The starting design is a nanobody, modelled against a GPP34 family phosphoprotein from Mycobacteriaceae, possibly a single domain of it. Structures and binding outcomes here are all predictions, with no experimental affinity data behind them. Both chains are numbered sequentially, with no antibody scheme.

Target: MSRRAAETLRGGTCVGTAPASLRSPLSVPPHTDTPKLDPNLDLVCALLWNGDPAVLAHVADDDLDAPADRIVGVIRWMHRTGRIITPVTVGDELLRQVPQVGRSGCGPVTSVLAALREASTRGVCPEAARDLACAVVARSLRRRIETASVAMQSAAWAQPEADLAPMVAQIAVSVADCAHRLAVLRGEADG

Starting nanobody: QVQLVESGGGVVQAGGSLRLSCAASGSTFIAIRIAWYRQAPGNVRRLVAAINRISSLANYEDSVRGRFTISRDNAENTVSLQMNSLKPEDTAIYYCNVLYLDLEILKLEESWGQGTQVTVSS

Backbone model:
Amino acid sequence: MSRRAAETLRGGTCVGTAPASLRSPLSVPPHTDTPKLDPNLDLVCALLWNGDPAVLAHVADDDLDAPADRIVGVIRWMHRTGRIITPVTVGDELLRQVPQVGRSGCGPVTSVLAALREASTRGVCPEAARDLACAVVARSLRRRIETASVAMQSAAWAQPEADLAPMVAQIAVSVADCAHRLAVLRGEADG
Amino acid sequence: QVQLVESGGGVVQAGGSLRLSCAASGSTFIAIRIAWYRQAPGNVRRLVAAINRISSLANYEDSVRGRFTISRDNAENTVSLQMNSLKPEDTAIYYCNVLYLDLEILKLEESWGQGTQVTVSS
Repeated sequence: MSRRAAETLRGGTCVGTAPASLRSPLSVPPHTDTPKLDPNLDLVCALLWNGDPAVLAHVADDDLDAPADRIVGVIRWMHRTGRIITPVTVGDELLRQVPQVGRSGCGPVTSVLAALREASTRGVCPEAARDLACAVVARSLRRRIETASVAMQSAAWAQPEADLAPMVAQIAVSVADCAHRLAVLRGEADG
Repeated sequence: QVQLVESGGGVVQAGGSLRLSCAASGSTFIAIRIAWYRQAPGNVRRLVAAINRISSLANYEDSVRGRFTISRDNAENTVSLQMNSLKPEDTAIYYCNVLYLDLEILKLEESWGQGTQVTVSS
């Protein structure tokens, strides 16, 4: 049921209707059938179509990029408060909670709603929510390590000696927290 | 090594409430994950609630969701478990668990408390 439902959703809004000035038809693969690896929006898609929102206990807001982080935050709140999660109800809640800039769709709410629309049509199987949460957190772990390496390289000869060990400790905590959450999602640790 | 001391256990009537606390002492440390487990007689120790320090994400066993709340005290190195609408099946020894970085040796460690008994009478 759910995998077939996700597959049938691909066609309605995926036809590459971006403005012509934003597309380059000669230099890109077909614009609607080029697979992009976007675990953030794939996770949102799975959750919108009855993927298990309990996985969000292990996905932090800063594991996600804007605007997906905003959408997941609303979904997490809706799950915590016992609300039913669908594309329409999430959209209504985003309109209620997210500050608007202008009434005709200028500002943050418009970009978040556009991302919600894109996510809802990506054709992701709802049963994939846990695997997609793993992908999100695994990418986040790598990003935290990459960011830490840049920070440590910069700090090694620029920061006072007394600040070096505390900085490494903070990095270790951030990485260990993220790694633990990934292990929980994979069934390798208690959550 | 970090030492953990649980408090707040006791005997309460069904439908009542208790608040458990876990206080840490010993080495200087940073907590990564703090959790409450429970063990009923004849059963294995099971996770009840956990909270991650950095992400502030809380997770609960299904049977306690909506009734129990795990929280941290920012001013103290303590974590609490508020238990409302208690049922006889909540009767167990409750254990505090911490995954932490020990700042004196820069090593990830795990500590357990000795446990506190919670008994819910019908």

The binder lies along a target helix. Its Ile30, Ile54 and Leu101 cover target Val173, Ile32 and Leu108 meet Ala176, Arg33 and Leu99 meet His180, and Asn52 rests against Arg181. Binder Leu57 spans target residues 57 to 60. At the end of the target chain, Asp190 and Gly191 form hydrogen bonds with binder Arg33, Tyr37 and Asn59.

Once S55A+L57Y is introduced, the binder is predicted to hold the target far more loosely. Binder Ser55 grazes target Ala60 and Asp177, while Leu57 fits against Ala57 through Ala60. The candidate has no reliable placement, so the lost hydroxyl and the bulkier ring are both suspects.

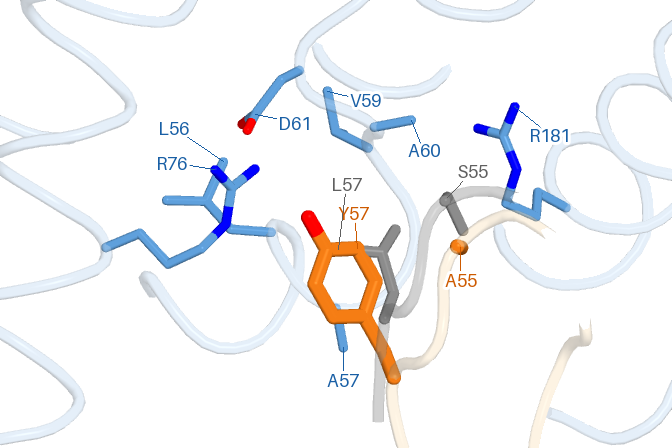
S55A+L57Y near target Ala57, Val59, Ala60 and Arg181, with old side chains gray, new ones orange and target residues blue. Here and below, any dashes link polar atoms that lie close in one sampled model; some don't hold up in repeat predictions, and the text doesn't count them.

For this binder, I32V+L106E greatly hinders predicted binding. Binder Ile32 lies on target Ala176 and Asp177, whereas Leu106 has no lasting contact. The pair removes an interface methyl group and adds a charge, but the resulting pose is too uncertain to show which matters.

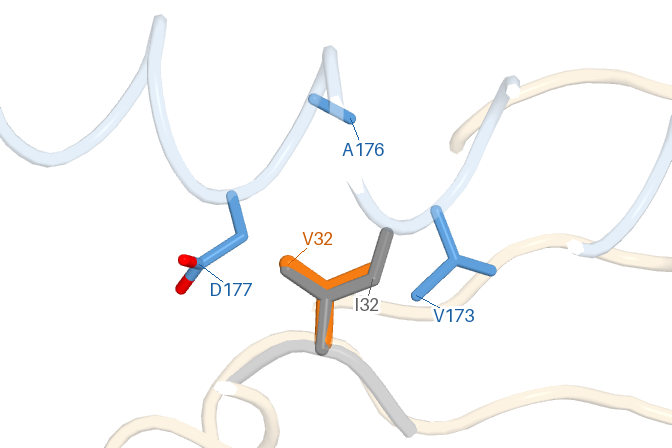
I32V overlaid on the earlier pose, beside target Val173, Ala176 and Asp177.

The I54V+S55D candidate is expected to bind much worse, and its position on the target is unresolved. Binder Ile54 normally covers target Val173 and Asp177. Aspartate at neighbouring position 55 would bring a negative charge close to Asp177, so repulsion is a plausible cause.

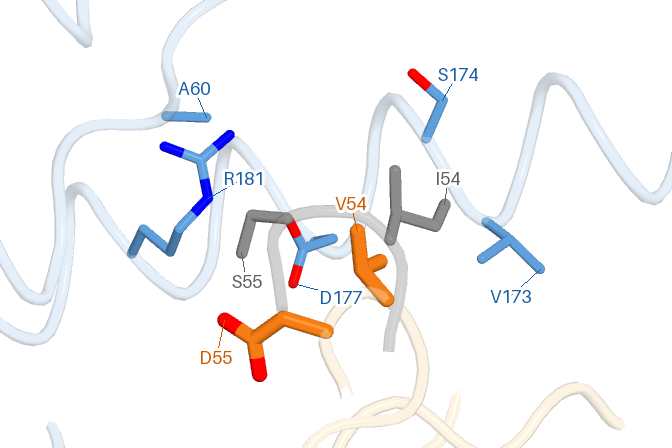
I54V+S55D with target Ala60, Val173, Asp177 and Arg181.

In the working design, still the starting sequence, N52D+L99P produces a large predicted loss in binding. Binder Asn52 and Leu99 ordinarily touch target Arg181 and His180, but no dependable complex forms. Aspartate could be repelled by target Asp177, and proline could distort the base of CDR3.

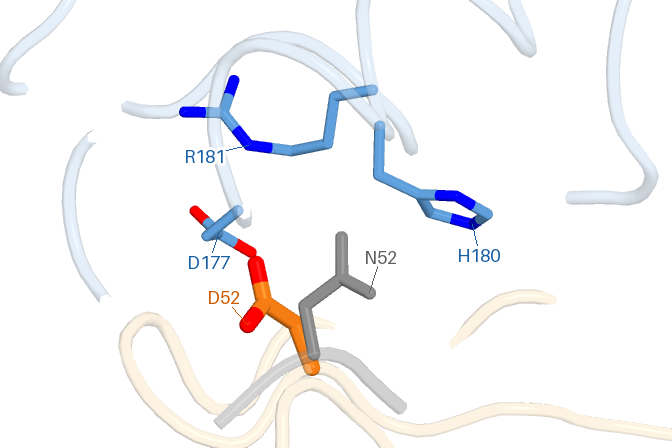
N52D overlaid on the earlier pose, near target Asp177, His180 and Arg181.

With N52I+I54L, modelled binding is far looser. Isoleucine removes the polar amide beside target Arg181, and leucine shifts the branch point of the side chain covering target Val173 and Asp177. Either might spoil the fit, though the unsettled pose cannot confirm it.

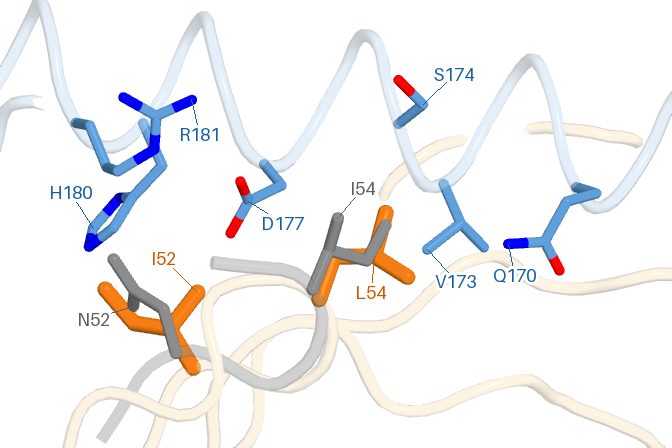
N52I+I54L facing target Val173, Asp177, His180 and Arg181.

A50L+L57D strongly hinders computed binding and leaves no trustworthy pose. Binder Ala50 only brushes target Gly191, so leucine may crowd the chain end. Aspartate, meanwhile, offers less nonpolar surface than Leu57 to target residues 57 to 60.

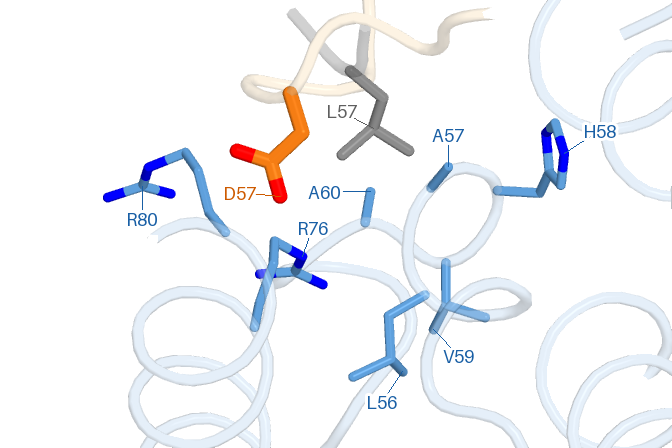
L57D overlaid on the earlier pose, with target Ala57 through Ala60, Arg76 and Arg80.

The L57W+L101V candidate probably binds worse, by the prediction. Binder Trp57 rests on target Arg80, giving up leucine's whole patch. Val101 keeps target Val173 and adds Ala172, and binder Leu103 reaches Ala169. However, the binder loses Arg33's hydrogen bond to Asp190, Leu47's contact with Gly191 and Asn52's with Arg181. This suggests that the large indole shifts the binder.

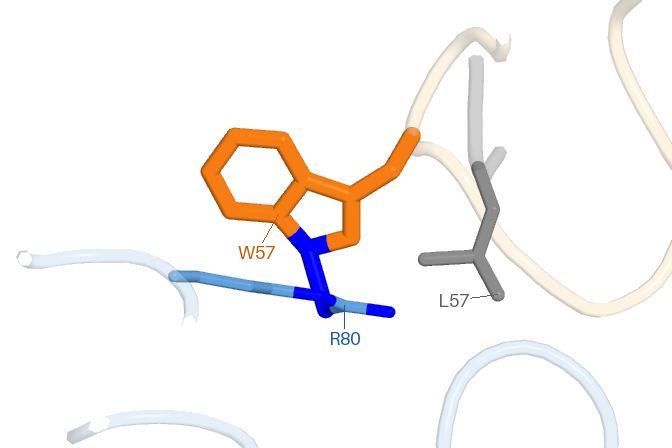
L57W beside target Arg80, with the old binder overlaid on the new pose.

T28N+I32V produces a steep drop in predicted binding. Binder Thr28 makes no persistent contact, and valine again shortens the side chain over target Ala176 and Asp177. Both mutations lie in CDR1 and might alter its shape, but no credible pose is available to explain the loss.

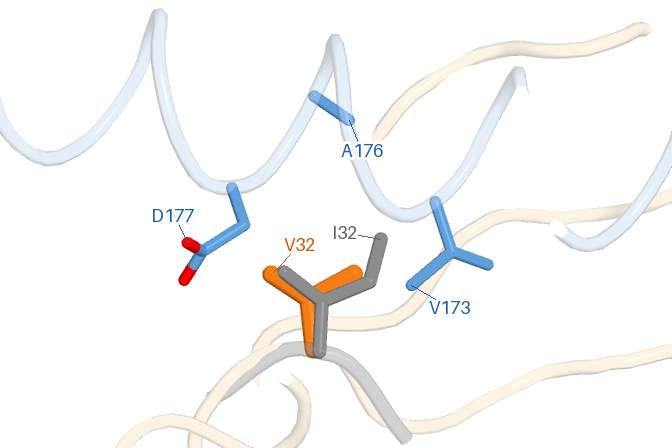
I32V with target Val173, Ala176 and Asp177.

Once I32L+A50W is in place, the binder is expected to bind much more loosely. Leucine changes the branching against target Ala176 and Asp177, while tryptophan puts a large ring where alanine just reaches target Gly191. Crowding is a reasonable guess, as the binder cannot be placed with confidence.

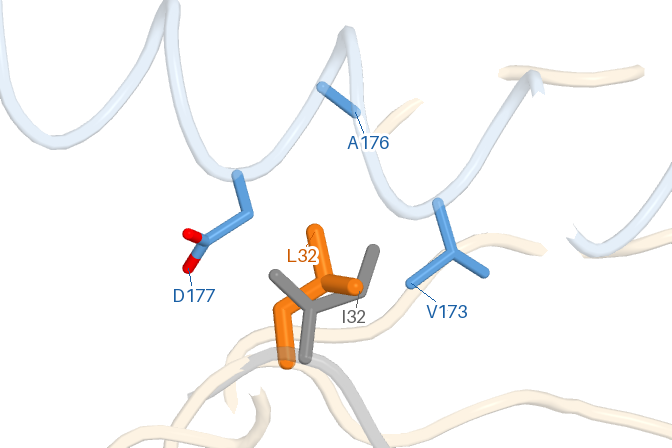
I32L facing target Val173, Ala176 and Asp177.

R33K+I54V helps predicted binding and becomes the working design. Binder Lys33 keeps the hydrogen bond to the backbone of target Asp190 but gives up arginine's contacts with His180. Val54 retains target Asp177 and releases Val173. Binder Leu101 gains target Ala172, and Asn52 leaves Arg181, now hydrogen bonding to Asp177. These exchanges do not clearly explain the gain, but valine is evidently tolerated at 54, casting more suspicion on S55D earlier.

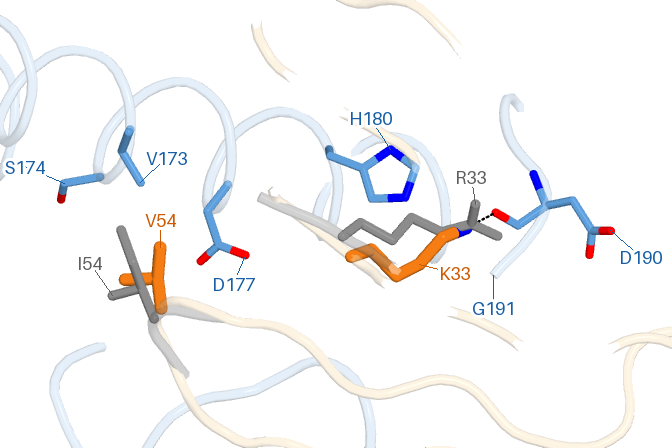
R33K+I54V with target Val173, Asp177, His180 and Asp190.

The N52Y+L57D candidate is predicted to bind worse than this new working design. Binder Tyr52 trades the hydrogen bond to target Asp177 for contact with His58, His180 and Arg181, and Leu101 gains Ala169. Binder Asp57 forms salt bridges with target Arg76 and Arg80 but abandons His58, Val59 and Ala60. Exposed charge pairs may be poor compensation for leucine's close fit.

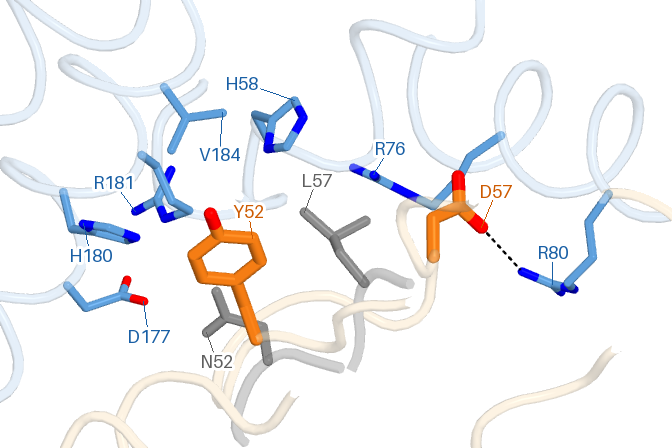
N52Y+L57D with target His58, Arg76, Arg80, His180 and Arg181, the old binder overlaid on the new pose.

Added to the working design, I32V+L101V causes a large computed loss in binding. Binder Ile32 now sits on target Val173 and Asp177, and Leu101 on Ala172. Shortening both at once may leave too little against the helix, although the candidate's placement is too doubtful to tell.

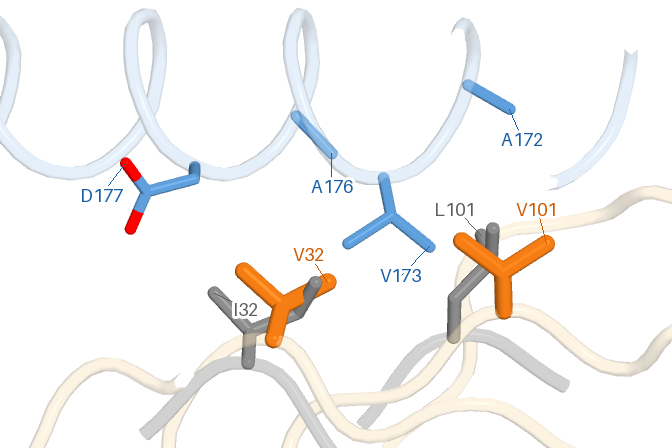
I32V+L101V along target Ala172, Val173, Ala176 and Asp177.

With N52Y+R53V, the binder is predicted to bind more tightly, and both mutations are carried forward. Where Asn52 hydrogen bonds to target Asp177, Tyr52 lies across Asp177, His180 and Arg181 and hydrogen bonds to His180. A ring with a polar tip seems suited to this broad, polar surface. Position 53 stays marginal, brushing target Asp177 instead of Val173. Binder Val54 gains target Ser174 and a backbone hydrogen bond to Asp177, and Ile32 regains Ala176, while Leu101 loses Ala172. Tyrosine's share is not isolated, but L57D now looks the likelier liability in its earlier pairing.

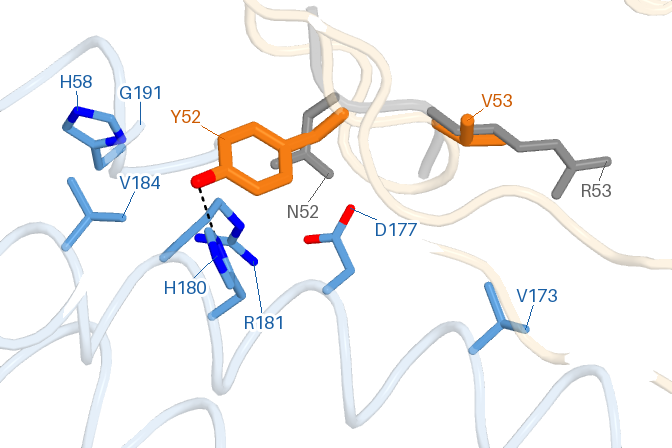
N52Y+R53V with target Val173, Asp177, His180 and Arg181.

N59S+L101E severely hinders modelled binding, with no settled pose. Binder Asn59 touches target Ala57 and His58 and hydrogen bonds to the Gly191 backbone, a reach serine may lack. Glutamate puts a charge where Leu101 covers nonpolar target Ala169 and Val173, which is probably costly.

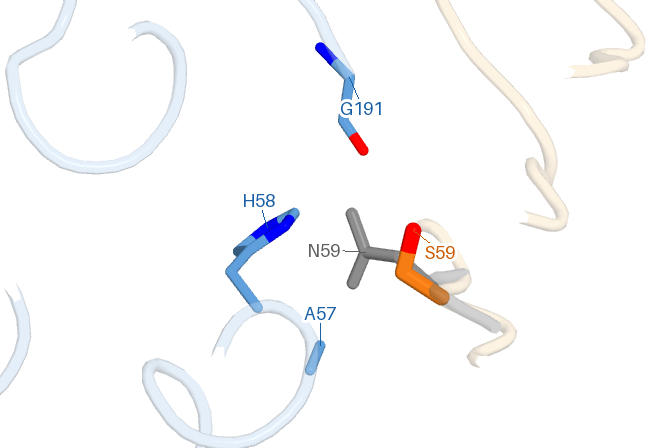
N59S overlaid on the earlier pose, near target Ala57, His58 and Gly191.

The A31K+N59E candidate is expected to bind worse. Binder Lys31 loses alanine's faint touch on target Val173. Glu59 contacts target Ala57 and Gly191 but loses His58 and the backbone hydrogen bond, perhaps because it lacks asparagine's donor group. Binder Tyr37 also lets go of target Asp190, and Ile32 of Ala176. New hydrogen bonds from binder Lys33 to His180 and Tyr52 to His58 apparently do not compensate.

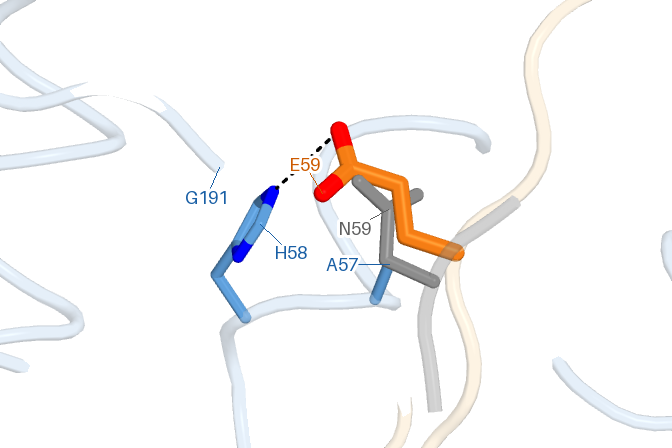
N59E with target Ala57, His58 and Gly191.

I32V+Y52Q produces a large predicted loss in binding. Binder Val32 keeps target Ala176 and Asp177 but not Val173. Gln52 preserves the hydrogen bond to target His180 and the contact with Arg181, yet no longer lies against Asp177 or His180, and binder Val54 loses its backbone bond to Asp177. Tyrosine's ring may therefore matter beyond its hydrogen bond.

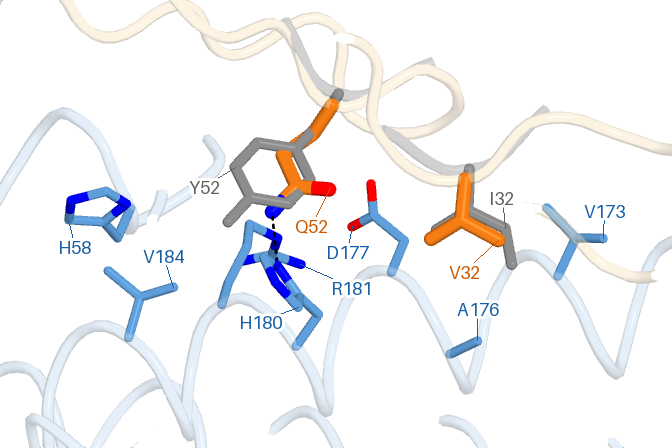
I32V+Y52Q with target Val173, Ala176, Asp177, His180 and Arg181.

Once I32V+I105N is adopted, the binder is predicted to bind more tightly, and this candidate becomes the working design. Binder Val32 keeps all of isoleucine's partners, target Val173, Ala176 and Asp177, while Tyr52 adds His58. Position 105 has no stable contact before or after, so the contacts explain little of the gain. Valine's earlier losses at 32 evidently depend on the accompanying mutations or the surrounding sequence.

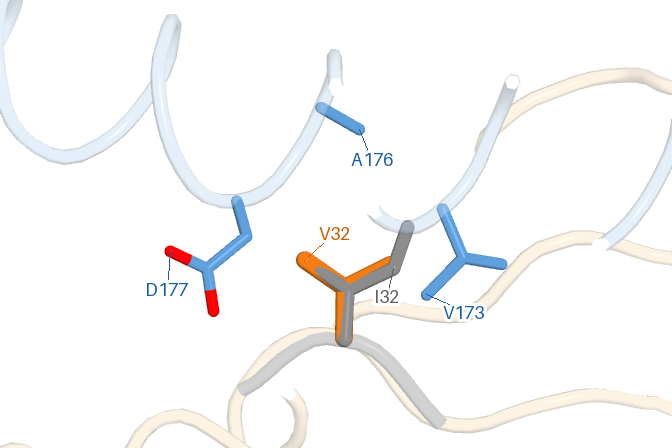
I32V against target Val173, Ala176 and Asp177.

The best design overall carries I32V+R33K+N52Y+R53V+I54V+I105N. It is predicted to bind far better than the start, with a confidently modelled interface.

Final nanobody: QVQLVESGGGVVQAGGSLRLSCAASGSTFIAVKIAWYRQAPGNVRRLVAAIYVVSSLANYEDSVRGRFTISRDNAENTVSLQMNSLKPEDTAIYYCNVLYLDLENLKLEESWGQGTQVTVSS

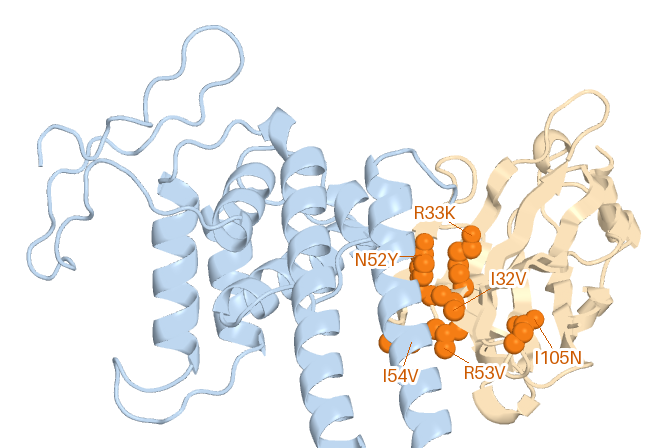
The final complex, with the target pale blue, the binder pale orange and side chains that differ from the start as orange spheres.

Against this target, the predictions favor nonpolar side chains along the helix face of Ala169, Val173 and Ala176, supplied by binder Ile30, Val32, Leu101 and Leu108. Around target Asp177, His180 and Arg181, they favor shape combined with hydrogen bonding: binder Tyr52 spreads across all three, Val54 and Ser55 bond to Asp177, and Lys33 and Leu99 lie against His180. Leucine is preferred at binder position 57, covering target Ala57 through Ala60, over aromatic or acidic replacements. The target's Asp190 and Gly191 call for hydrogen-bond donors, here binder Lys33, Tyr37 and Asn59, with Leu47 alongside.

The predictions disfavor candidates with acidic residues at binder positions 52, 55, 57, 59 or 101, even when salt bridges form, as well as those with bulk at 50 or proline at 99. Because every mutation is tested with a partner, these preferences remain inferences, and one substitution can fare very differently in different company.